Fitting a nanobody to a Clostridium ImmA/IrrE family metallo-endopeptidase

A site that mixes oily and charged side chains poses a double problem: a binder must shield the first from water while leaving the second solvated or paired. This Clostridium ImmA/IrrE family metallo-endopeptidase presents such a site, spread over helices, strands and loops.

Target sequence: MNNADVYNNIEDFKKRMKKEFVNINVENGIEIIKALRSKDNILVLEFPNKIGISGITQIKKDRNKDYICIYVNTNEPIGRRNFSFLHEIYHVFYEKSNRGYSLKRYFKTDDIEKRAEIFASNILIPRDKLLIELKRHGCKKGKAITMDKIFKLQIKFKASFQAIACSIESLNKDSRYNERYQKYIPNIEANIRRYYQKWDDLEEKTLFDNKNNNLNSIKPEYIFPEKFKEDIYKNFKCGRISKNDILSIYDFFGEELK

Starting nanobody: QLQLVESGGGLVQAGGSMRLSCAASGFIENFLVGWHRQAPGKQRELVAKILVGITLVDDSVKGRFTISRDNTKNTVYLQMNSLKVEDTAVYYCAALDIVSRRLSLYWGQGTQVTVSS

The two are predicted to dock like this:
């Protein structure tokens, strides 16, 4: 499978979402994320790590049903969590990760990870919607986009600065859009160069002014899944796990039993 | 159903090193695996845990202990360096099945580690 084939997977995925969820807007990445997180067979784990793993997908087949566990690193910008979730969804539906996990900074030499990035980007920040927003905000070819406009785009798509910048850069390189729409696609290179030298520091601290949004903030947090509480209760009541097992499970996740 | 067998414990002098192994009877790639220890007269405590490539080590042993996994052998390791007398304990391996929603928790029998001064 090459990188162009991922666009067929994106269209197939949208058809699957329409078939499975009543009245879903498949051009709204956040609506897709909420629908997927609500599925009974998908468990999402959210806690920090410092070794640079952005996501993990684990699947267990049990007779005719797949159980899916998706990990998302909370030691990354809040806006990146949506992208990381969709990146792992690509591994659920289309291609398993070569390593069993996805790195933030190791994607240049892994074609599967590259296709997962293209998938996540196009679901979270659809190109046609990005173009509409660029035109609406008065963006022009040959001019650097202002930080105010980048922040507005982040809020619109619930995405990190990096995700917006990469999506704009991707539009500049896409021949399908360059002739007809290129007058609305701004220069992002100067902004990337200014802030790219600080990205290693940014991943551990915030550099951008977040007065009106927190999407660039890094807040390492343990989000204990509500489905875990339900699972723990059911398994305890049926005798599959003991009270001491419950304490050990909570200890594994840094959670205290009240 | 899953069985865990710890090995590699024994007597070691302070400052020495030791590697514990936790061999599983089946596939453990989808499990959250942890090493716990229980010193005489004390409560059992989590020392280190691993989920795929994500590792966490308790602050009391940070920089001295390393947890790792070899999925081809269904084995999890605890490398213990710069051992101290206070590391003397029975070390237990535990595996939690988080993906299946059954939340089955399996324990090994334990292996004794004794650090002499």
């Amino acid at each position: 499978m090459n990188n162009a084939d991922v666009y067929n997977n994106i269209e197939d995925f949208k058809k699957r979402m329409k078939k499975e969820f009543v009245n879903i807007n498949v051009e709204n990445g956040i609506e897709i994320i909420k629908a997927l997180r609500s599925k009974d067979n998908i468990l999402v784990l959210e806690f920090p790590n410092k070794i640079g793993i952005s996501g993990i997908t684990q699947i267990k087949k049990d007779r005719n049903k797949d159980y899916i566990c998706i990990y998302v690193n909370t030691n990354e910008p809040i806006g990146r969590r949506n992208f990381s979730f969709l990146h792992e969804i690509y591994h659920v539906f289309y291609e398993k990760s070569n390593r069993g996990y996805s790195l933030k900074r190791y994607f240049k030499t892994d074609d599967i990870e590259k296709r997962a990035e293209i998938f996540a980007s196009n679901i979270l920040i659809p190109r046609d919607k990005l173009l509409i927003e660029l035109k609406r905000h008065g963006c022009k070819k040959g001019k650097a986009i202002t930080m105010d406009k980048i922040f507005k785009l982040q809020i619109k798509f619930k995405a990190s600065f990096q995700a917006i910048a990469c999506s704009i850069e991707s539009l500049n390189k896409d021949s399908r859009y360059n002739e007809r729409y290129q007058k609305y696609i701004p220069n992002i290179e100067a902004n990337i160069r200014r802030y790219y030298q600080k990205w290693d520091d940014l991943e551990e601290k915030t550099l951008f002014d977040n007065k009106n949004n927190n999407l660039n903030s890094i807040k390492p947090e343990y989000i204990f899944p509500e489905k875990f509480k339900e699972d723990i209760y059911k398994n305890f009541k049926c005798g599959r796990i003991s009270k001491n097992d419950i304490l050990s499970i909570y200890d594994f996740f840094g959670e205290e039993l009240k | 159903q899953l069985q865990l067998v710890e090995s590699g414990g024994g007597l070691v002098q302070a400052g020495g090193s030791m590697r514990l192994s936790c061999a599983a009877s089946g596939f453990i790639e989808n499990f959250l695996v942890g090493w716990h220890r229980q010193a005489p007269g004390k409560q059992r405590e989590l020392v280190a845990k691993i989920l795929v490539g994500i590792t966490l080590v308790d602050d009391s042993v940070k920089g001295r202990f390393t947890i790792s996994r070899d999925n081809t052998k269904n084995t999890v390791y605890l490398q213990m360096n710069s051992l101290k007398v206070e590391d003397t304990a029975v070390y237990y391996c535990a595996a939690l099945d988080i993906v299946s929603r059954r939340l089955s928790l399996y324990w090994g029998q334990g292996t004794q580690v004794t650090v002499s001064s």

Numbering runs sequentially along each chain and follows no antibody scheme. All structures and binding changes here are computed predictions, unconfirmed by experiment. Each mutant is built on, and compared with, the best design so far, called the incumbent.

Mutant 1. L32Y+V33L is predicted to be favorable for binding. In CDR1, Y32 keeps the leucine's contacts with target F252 and F253 and also reaches target L45, while position 33 only grazes F252 before and after. Broader aromatic packing plausibly outweighs the loss of CDR1's hydrogen bonds to target Q58, though neither swap is tested alone. Both are carried forward.

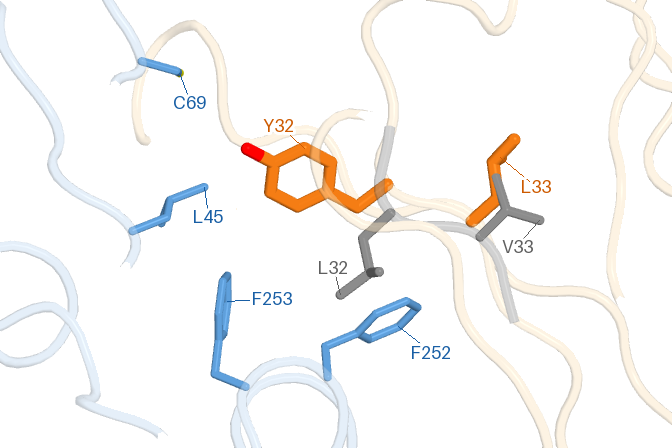
L32Y+V33L beside target L45, F252 and F253, with old side chains gray, new ones orange and target residues blue. Dashes in these pictures mark polar contacts in a single prediction; the discussion ignores those that don't recur across predictions.

Mutant 2. In this model, L51N+I98F appears to leave the binder worse at binding. In CDR2, N51 still touches target F47 but trades packing against target F252 for a hydrogen bond to its backbone. In CDR3, position 98 shifts from target F228 to L43, C69 and F253. Placing an amide among aromatic rings may be costly, but this pair alone cannot assign blame. The incumbent stays.

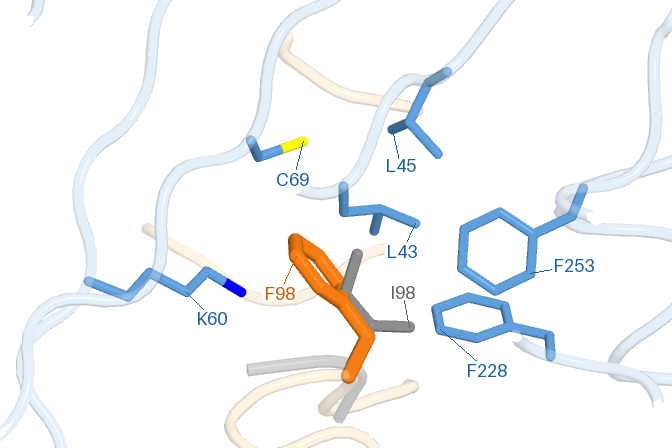
I98F among target L43, L45, C69, F228 and F253.

Mutant 3. V52I+V99L is expected to render the binder about as potent as the incumbent. In CDR2, position 52 exchanges target F47 for I56 and C69. In CDR3, position 99 keeps target K60 but loses D62 and Y67. These conservative swaps seem merely to redistribute packing, and neither is kept.

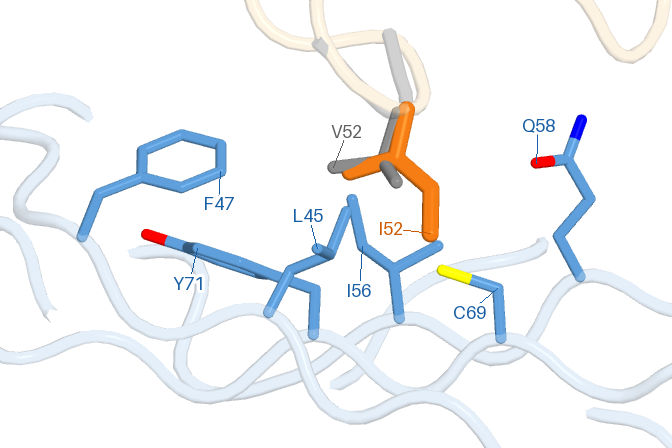
V52I beside target F47, I56, Q58, C69 and Y71.

Mutant 4. The binder receives G34A+L105D, and the predicted outcome is a steep decline. G34 in CDR1 grazes target F252, and L105 in CDR3 rests against target D245. Neither replacement holds a steady contact, and the binder docks differently. Repulsion between the aspartates, or crowding by the added methyl, could be responsible. Both swaps are dropped.

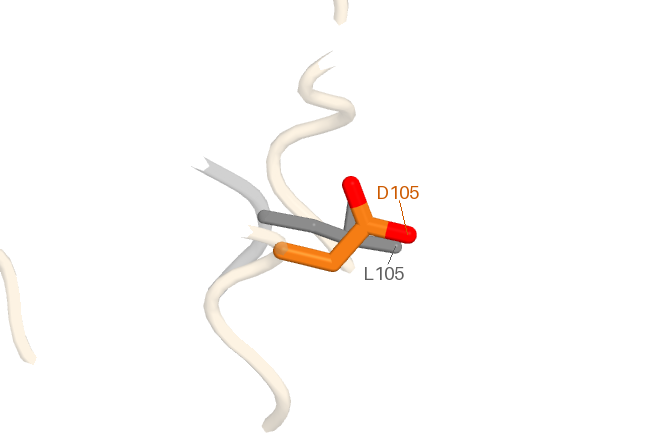
L105D, with the old binder laid onto the new pose and no target residue near enough to draw.

Mutant 5. Compared with the incumbent, the binder carrying E29F shows a loss of predicted affinity. E29 in CDR1 hydrogen-bonds through its backbone to target K60, whereas F29 finds no lasting partner. The ring probably adds oily surface without burying it, and a new salt bridge from binder D97 to K60 does not compensate. E29 stays.

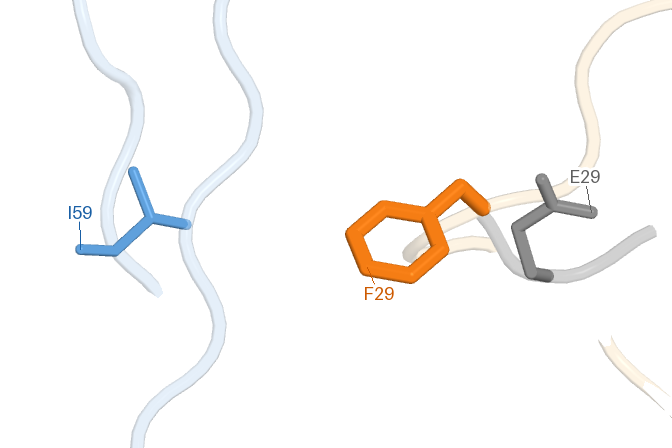
E29F near target I59.

Mutant 6. I54T has essentially no predicted effect on binding. I54 in CDR2 lies against target F47, N49, I53, I56 and Y71, while threonine only brushes target N49 and K50. Binder D97 gains a salt bridge to target K60, but the contacts do not fully explain why losing so much packing costs so little. The incumbent stands.

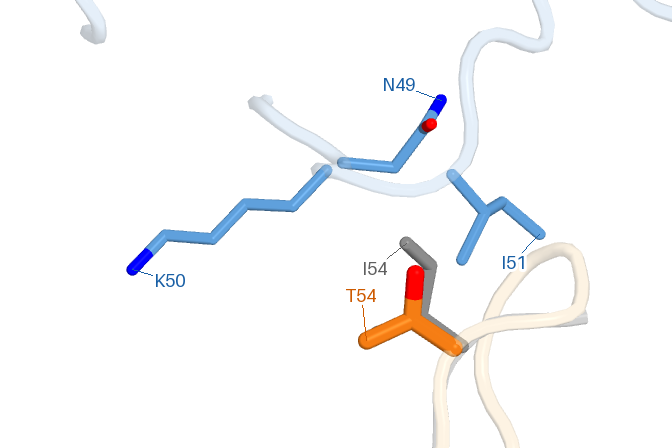
I54T near target N49, K50 and I51, with the old binder laid onto the new pose.

Mutant 7. In this model, I98F appears to leave the binder better at binding. Isoleucine touches only target F228, whereas phenylalanine also reaches L43, L45, C69 and F253, apparently filling a hydrophobic pocket between the target's strands and helices. This points to L51N as the liability in mutant 2. F98 is carried forward.

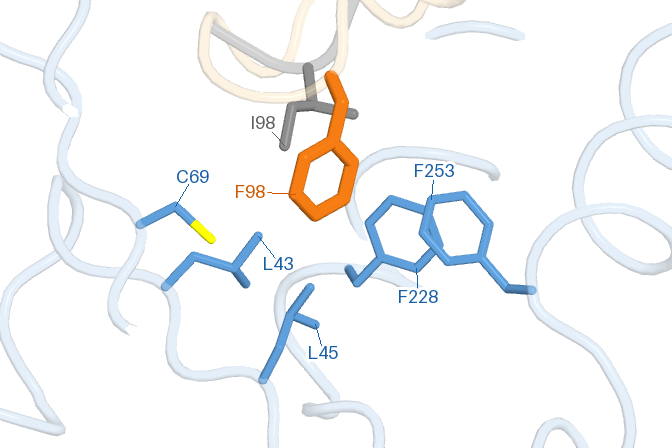
I98F with target L43, L45, C69, F228 and F253.

Mutant 8. R101Q+L103Q is expected to render the binder far less potent. In CDR3, R101 forms a salt bridge with target D231, lies against Y67 and hydrogen-bonds to the backbone of D40; glutamine loses all of this. Binder Q103 gains hydrogen bonds to target D231 and N235 but gives up the leucine's contact with I232. Neutral hydrogen bonds seem a poor exchange for charge pairing and oily packing. Neither swap is kept.

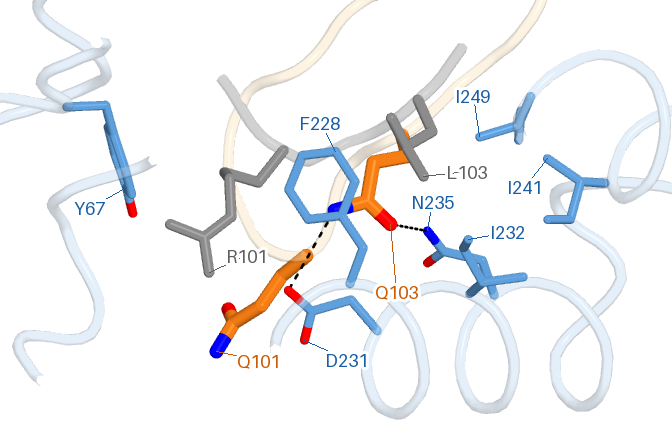
R101Q+L103Q beside target Y67, F228, D231, I232 and N235.

Mutant 9. The binder receives I54W+V99Q, and computed binding declines sharply. Despite its size, W54 loses target N49 and I53. V99 sits against target Q58, K60 and C69, while Q99 only skims target Y67. Binder L51 and V52 also lose contacts, suggesting that the bulky indole displaces CDR2, although either swap could be at fault. The incumbent stays.

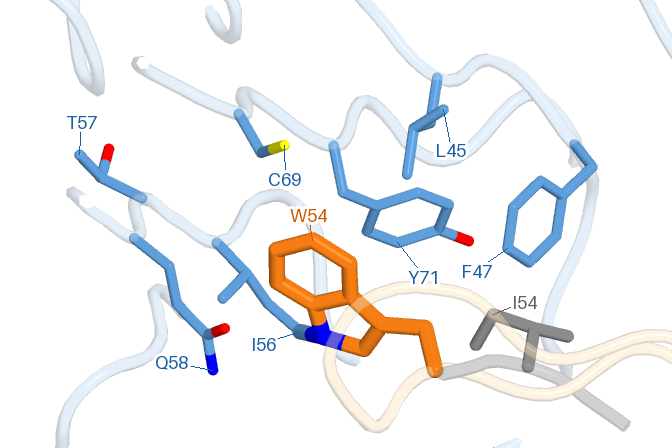
I54W beside target F47, I56 and Y71.

Mutant 10. Compared with the incumbent, the R101L binder shows a loss of modelled affinity. Leucine only grazes target D40, Y67 and D231, forfeiting the arginine's salt bridge and hydrogen bonds. This single swap suggests that position 101 needs reach and positive charge, consistent with mutant 8. R101 stays.

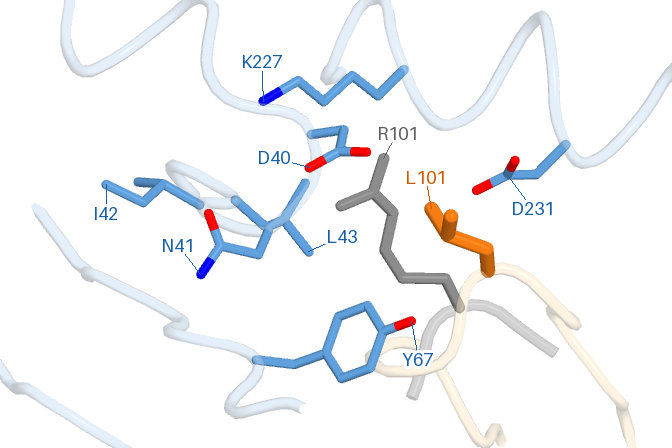
R101L near target D40, Y67 and D231.

Mutant 11. V52E+F98L is predicted to be strongly unfavorable. E52 hydrogen-bonds to target Q58 but abandons the valine's contacts with F47 and Y71. L98 keeps target L45 and F253 but loses L43, C69 and F228. A charge beside aromatic rings and an underfilled pocket may both contribute. The pair is discarded.

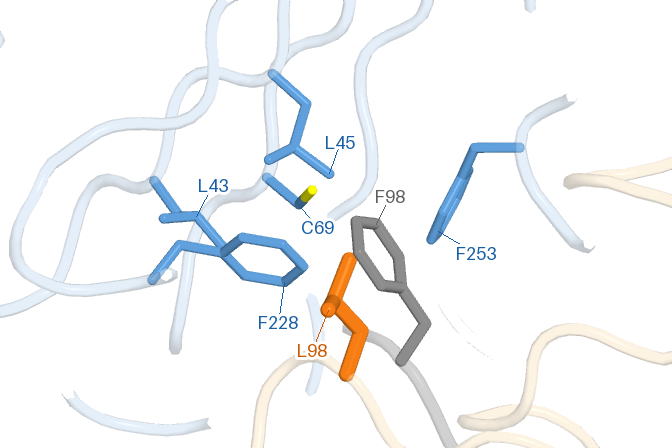
F98L among target L43, L45, C69, F228 and F253.

Mutant 12. In this model, V99R+R102S appears to leave the binder much worse at binding. R99 loses the valine's packing, perhaps because target K60 repels it. Further along CDR3, S102 preserves a backbone hydrogen bond to target N235 but loses the salt bridge to target D62. Removing a positive charge near target R63 and R240 evidently does not make up the difference. The incumbent stands.

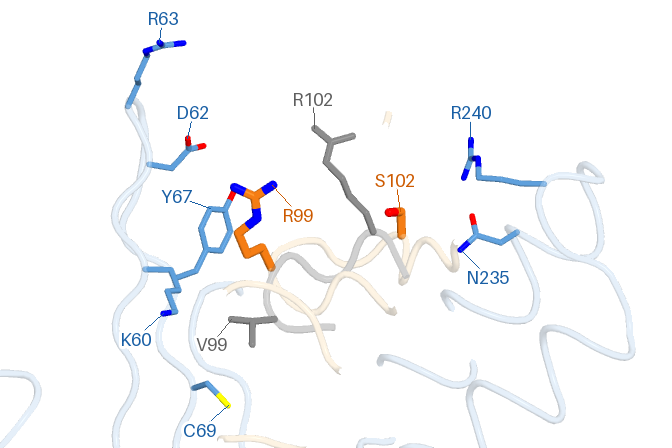
V99R+R102S beside target K60, D62, R63, N235 and R240.

Mutant 13. R102S+L103D is expected to render the binder far less potent. The bridge to target D62 disappears again, while D103 loses the leucine's contact with target F228 and sets a carboxylate near target D231. Repulsion and the cost of stripping water from an acid probably compound the missing bridge. Both swaps are dropped.

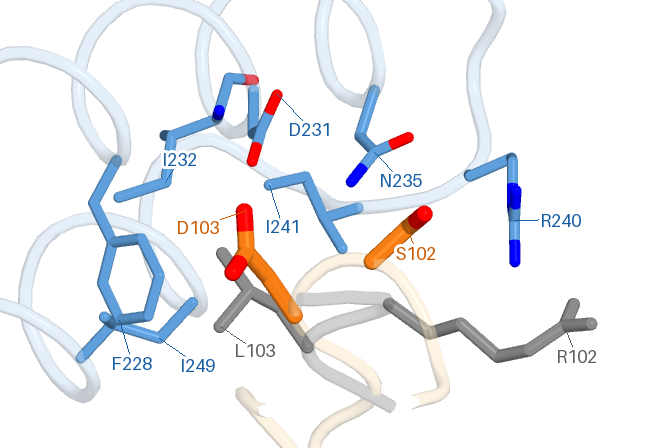
R102S+L103D beside target F228, D231, I232 and N235.

Mutant 14. The binder receives Y32T, and the predicted outcome is a decline. Both residues touch target F252, but threonine presumably covers less of its ring. Hydrogen bonds from binder N30 and R101 to target I59 and N235, respectively, also vanish, so tyrosine may help seat the loops. Y32 stays.

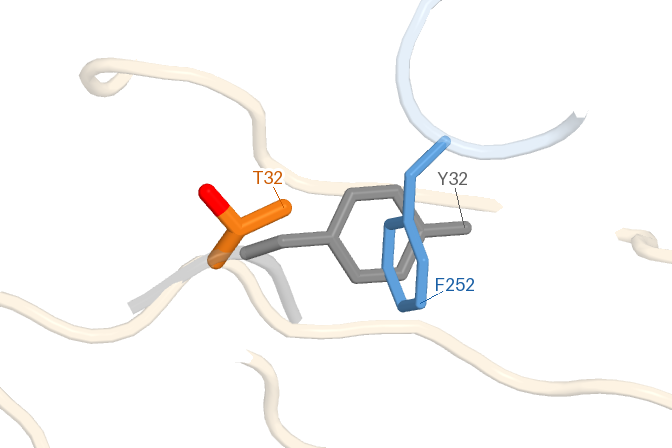
Y32T beside target F252.

Mutant 15. Compared with the incumbent, the I54Y+D97Q binder shows a large loss of predicted affinity. It cannot be placed reliably on the target, so its contacts are unknown. Glutamine removes the CDR3 charge that pairs with target K60, and tyrosine may crowd the space that binder I54 occupies, but both explanations are tentative. Neither swap is kept.

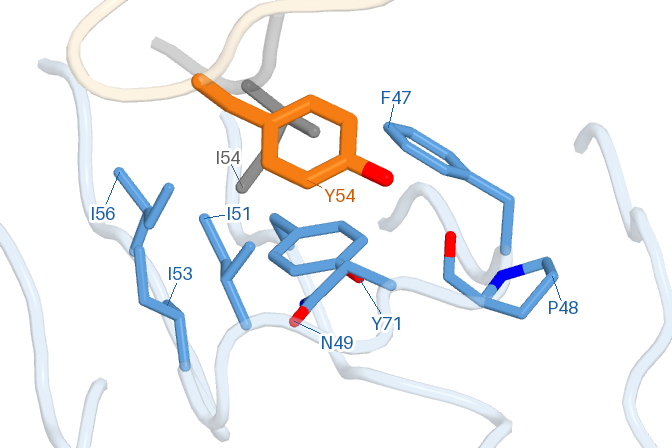
I54Y laid onto the earlier design's pose, near target F47, N49, I53, I56 and Y71.

Mutant 16. V99W+S104G is predicted to be unfavorable. W99 keeps the valine's partners and adds target Y67, yet binder D97 loses its salt bridge and binder R101 its bond to target D40. G104 gives up a glancing contact with target R240. The large ring may displace CDR3, or glycine may loosen it. The incumbent stays.

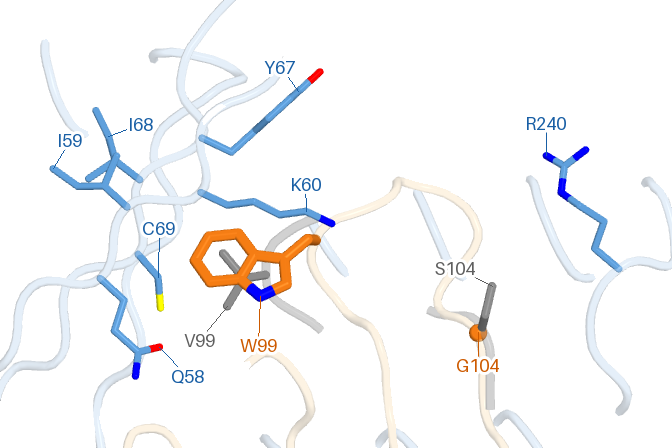
V99W+S104G beside target Q58, K60, Y67, C69 and R240.

Mutant 17. In this model, G53V+S104R appears to leave the binder better at binding. In CDR2, glycine only brushes target Q58, whereas valine nestles against target I53 and Y101. R104 merely skims target R240 and I241. Binder Y32 and K49 gain hydrogen bonds to the target backbone, while binder L51 and V52 shed some packing. The valine's hydrophobic contacts are the likelier cause, though neither swap is isolated. Both are kept.

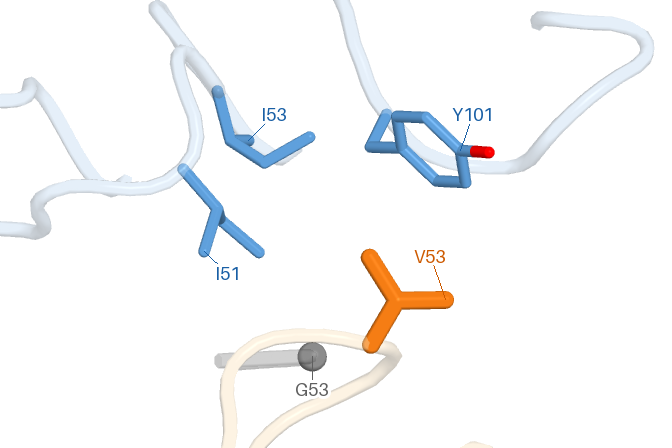
G53V near target I51, I53 and Y101, with the old binder laid onto the new pose.

The best design overall carries L32Y+V33L+G53V+I98F+S104R. It is predicted to bind far better than the start, and its interface is modelled with confidence.

Final sequence: QLQLVESGGGLVQAGGSMRLSCAASGFIENFYLGWHRQAPGKQRELVAKILVVITLVDDSVKGRFTISRDNTKNTVYLQMNSLKVEDTAVYYCAALDFVSRRLRLYWGQGTQVTVSS

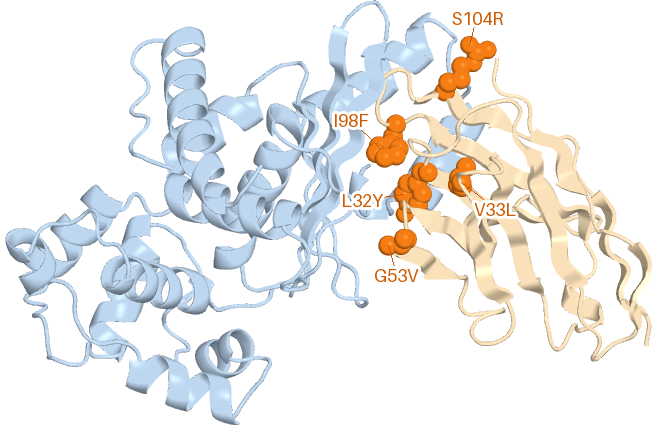
The whole final complex, with the target pale blue, the binder pale orange and side chains that differ from the start as orange spheres.

The predictions favor a binder with aromatic side chains on the target's hydrophobic center: F98 against target L45, C69 and F253, and Y32 against target F252. Around these they favor aliphatic residues at binder positions 51, 52, 53, 99 and 103, although that evidence comes from paired swaps. Binder position 54 accepts isoleucine or threonine, while both mutants with a large ring there fare badly.

Among the charges, binder R101 opposite target D231 has the clearest support. Binder D97 and R102, paired with target K60 and D62, also appear worth preserving. The predictions argue against shrinking the central rings, making the aliphatic positions 51, 52, 99 and 103 polar, placing acids near target D231 or D245, and adding a ring where it has no surface to rest on.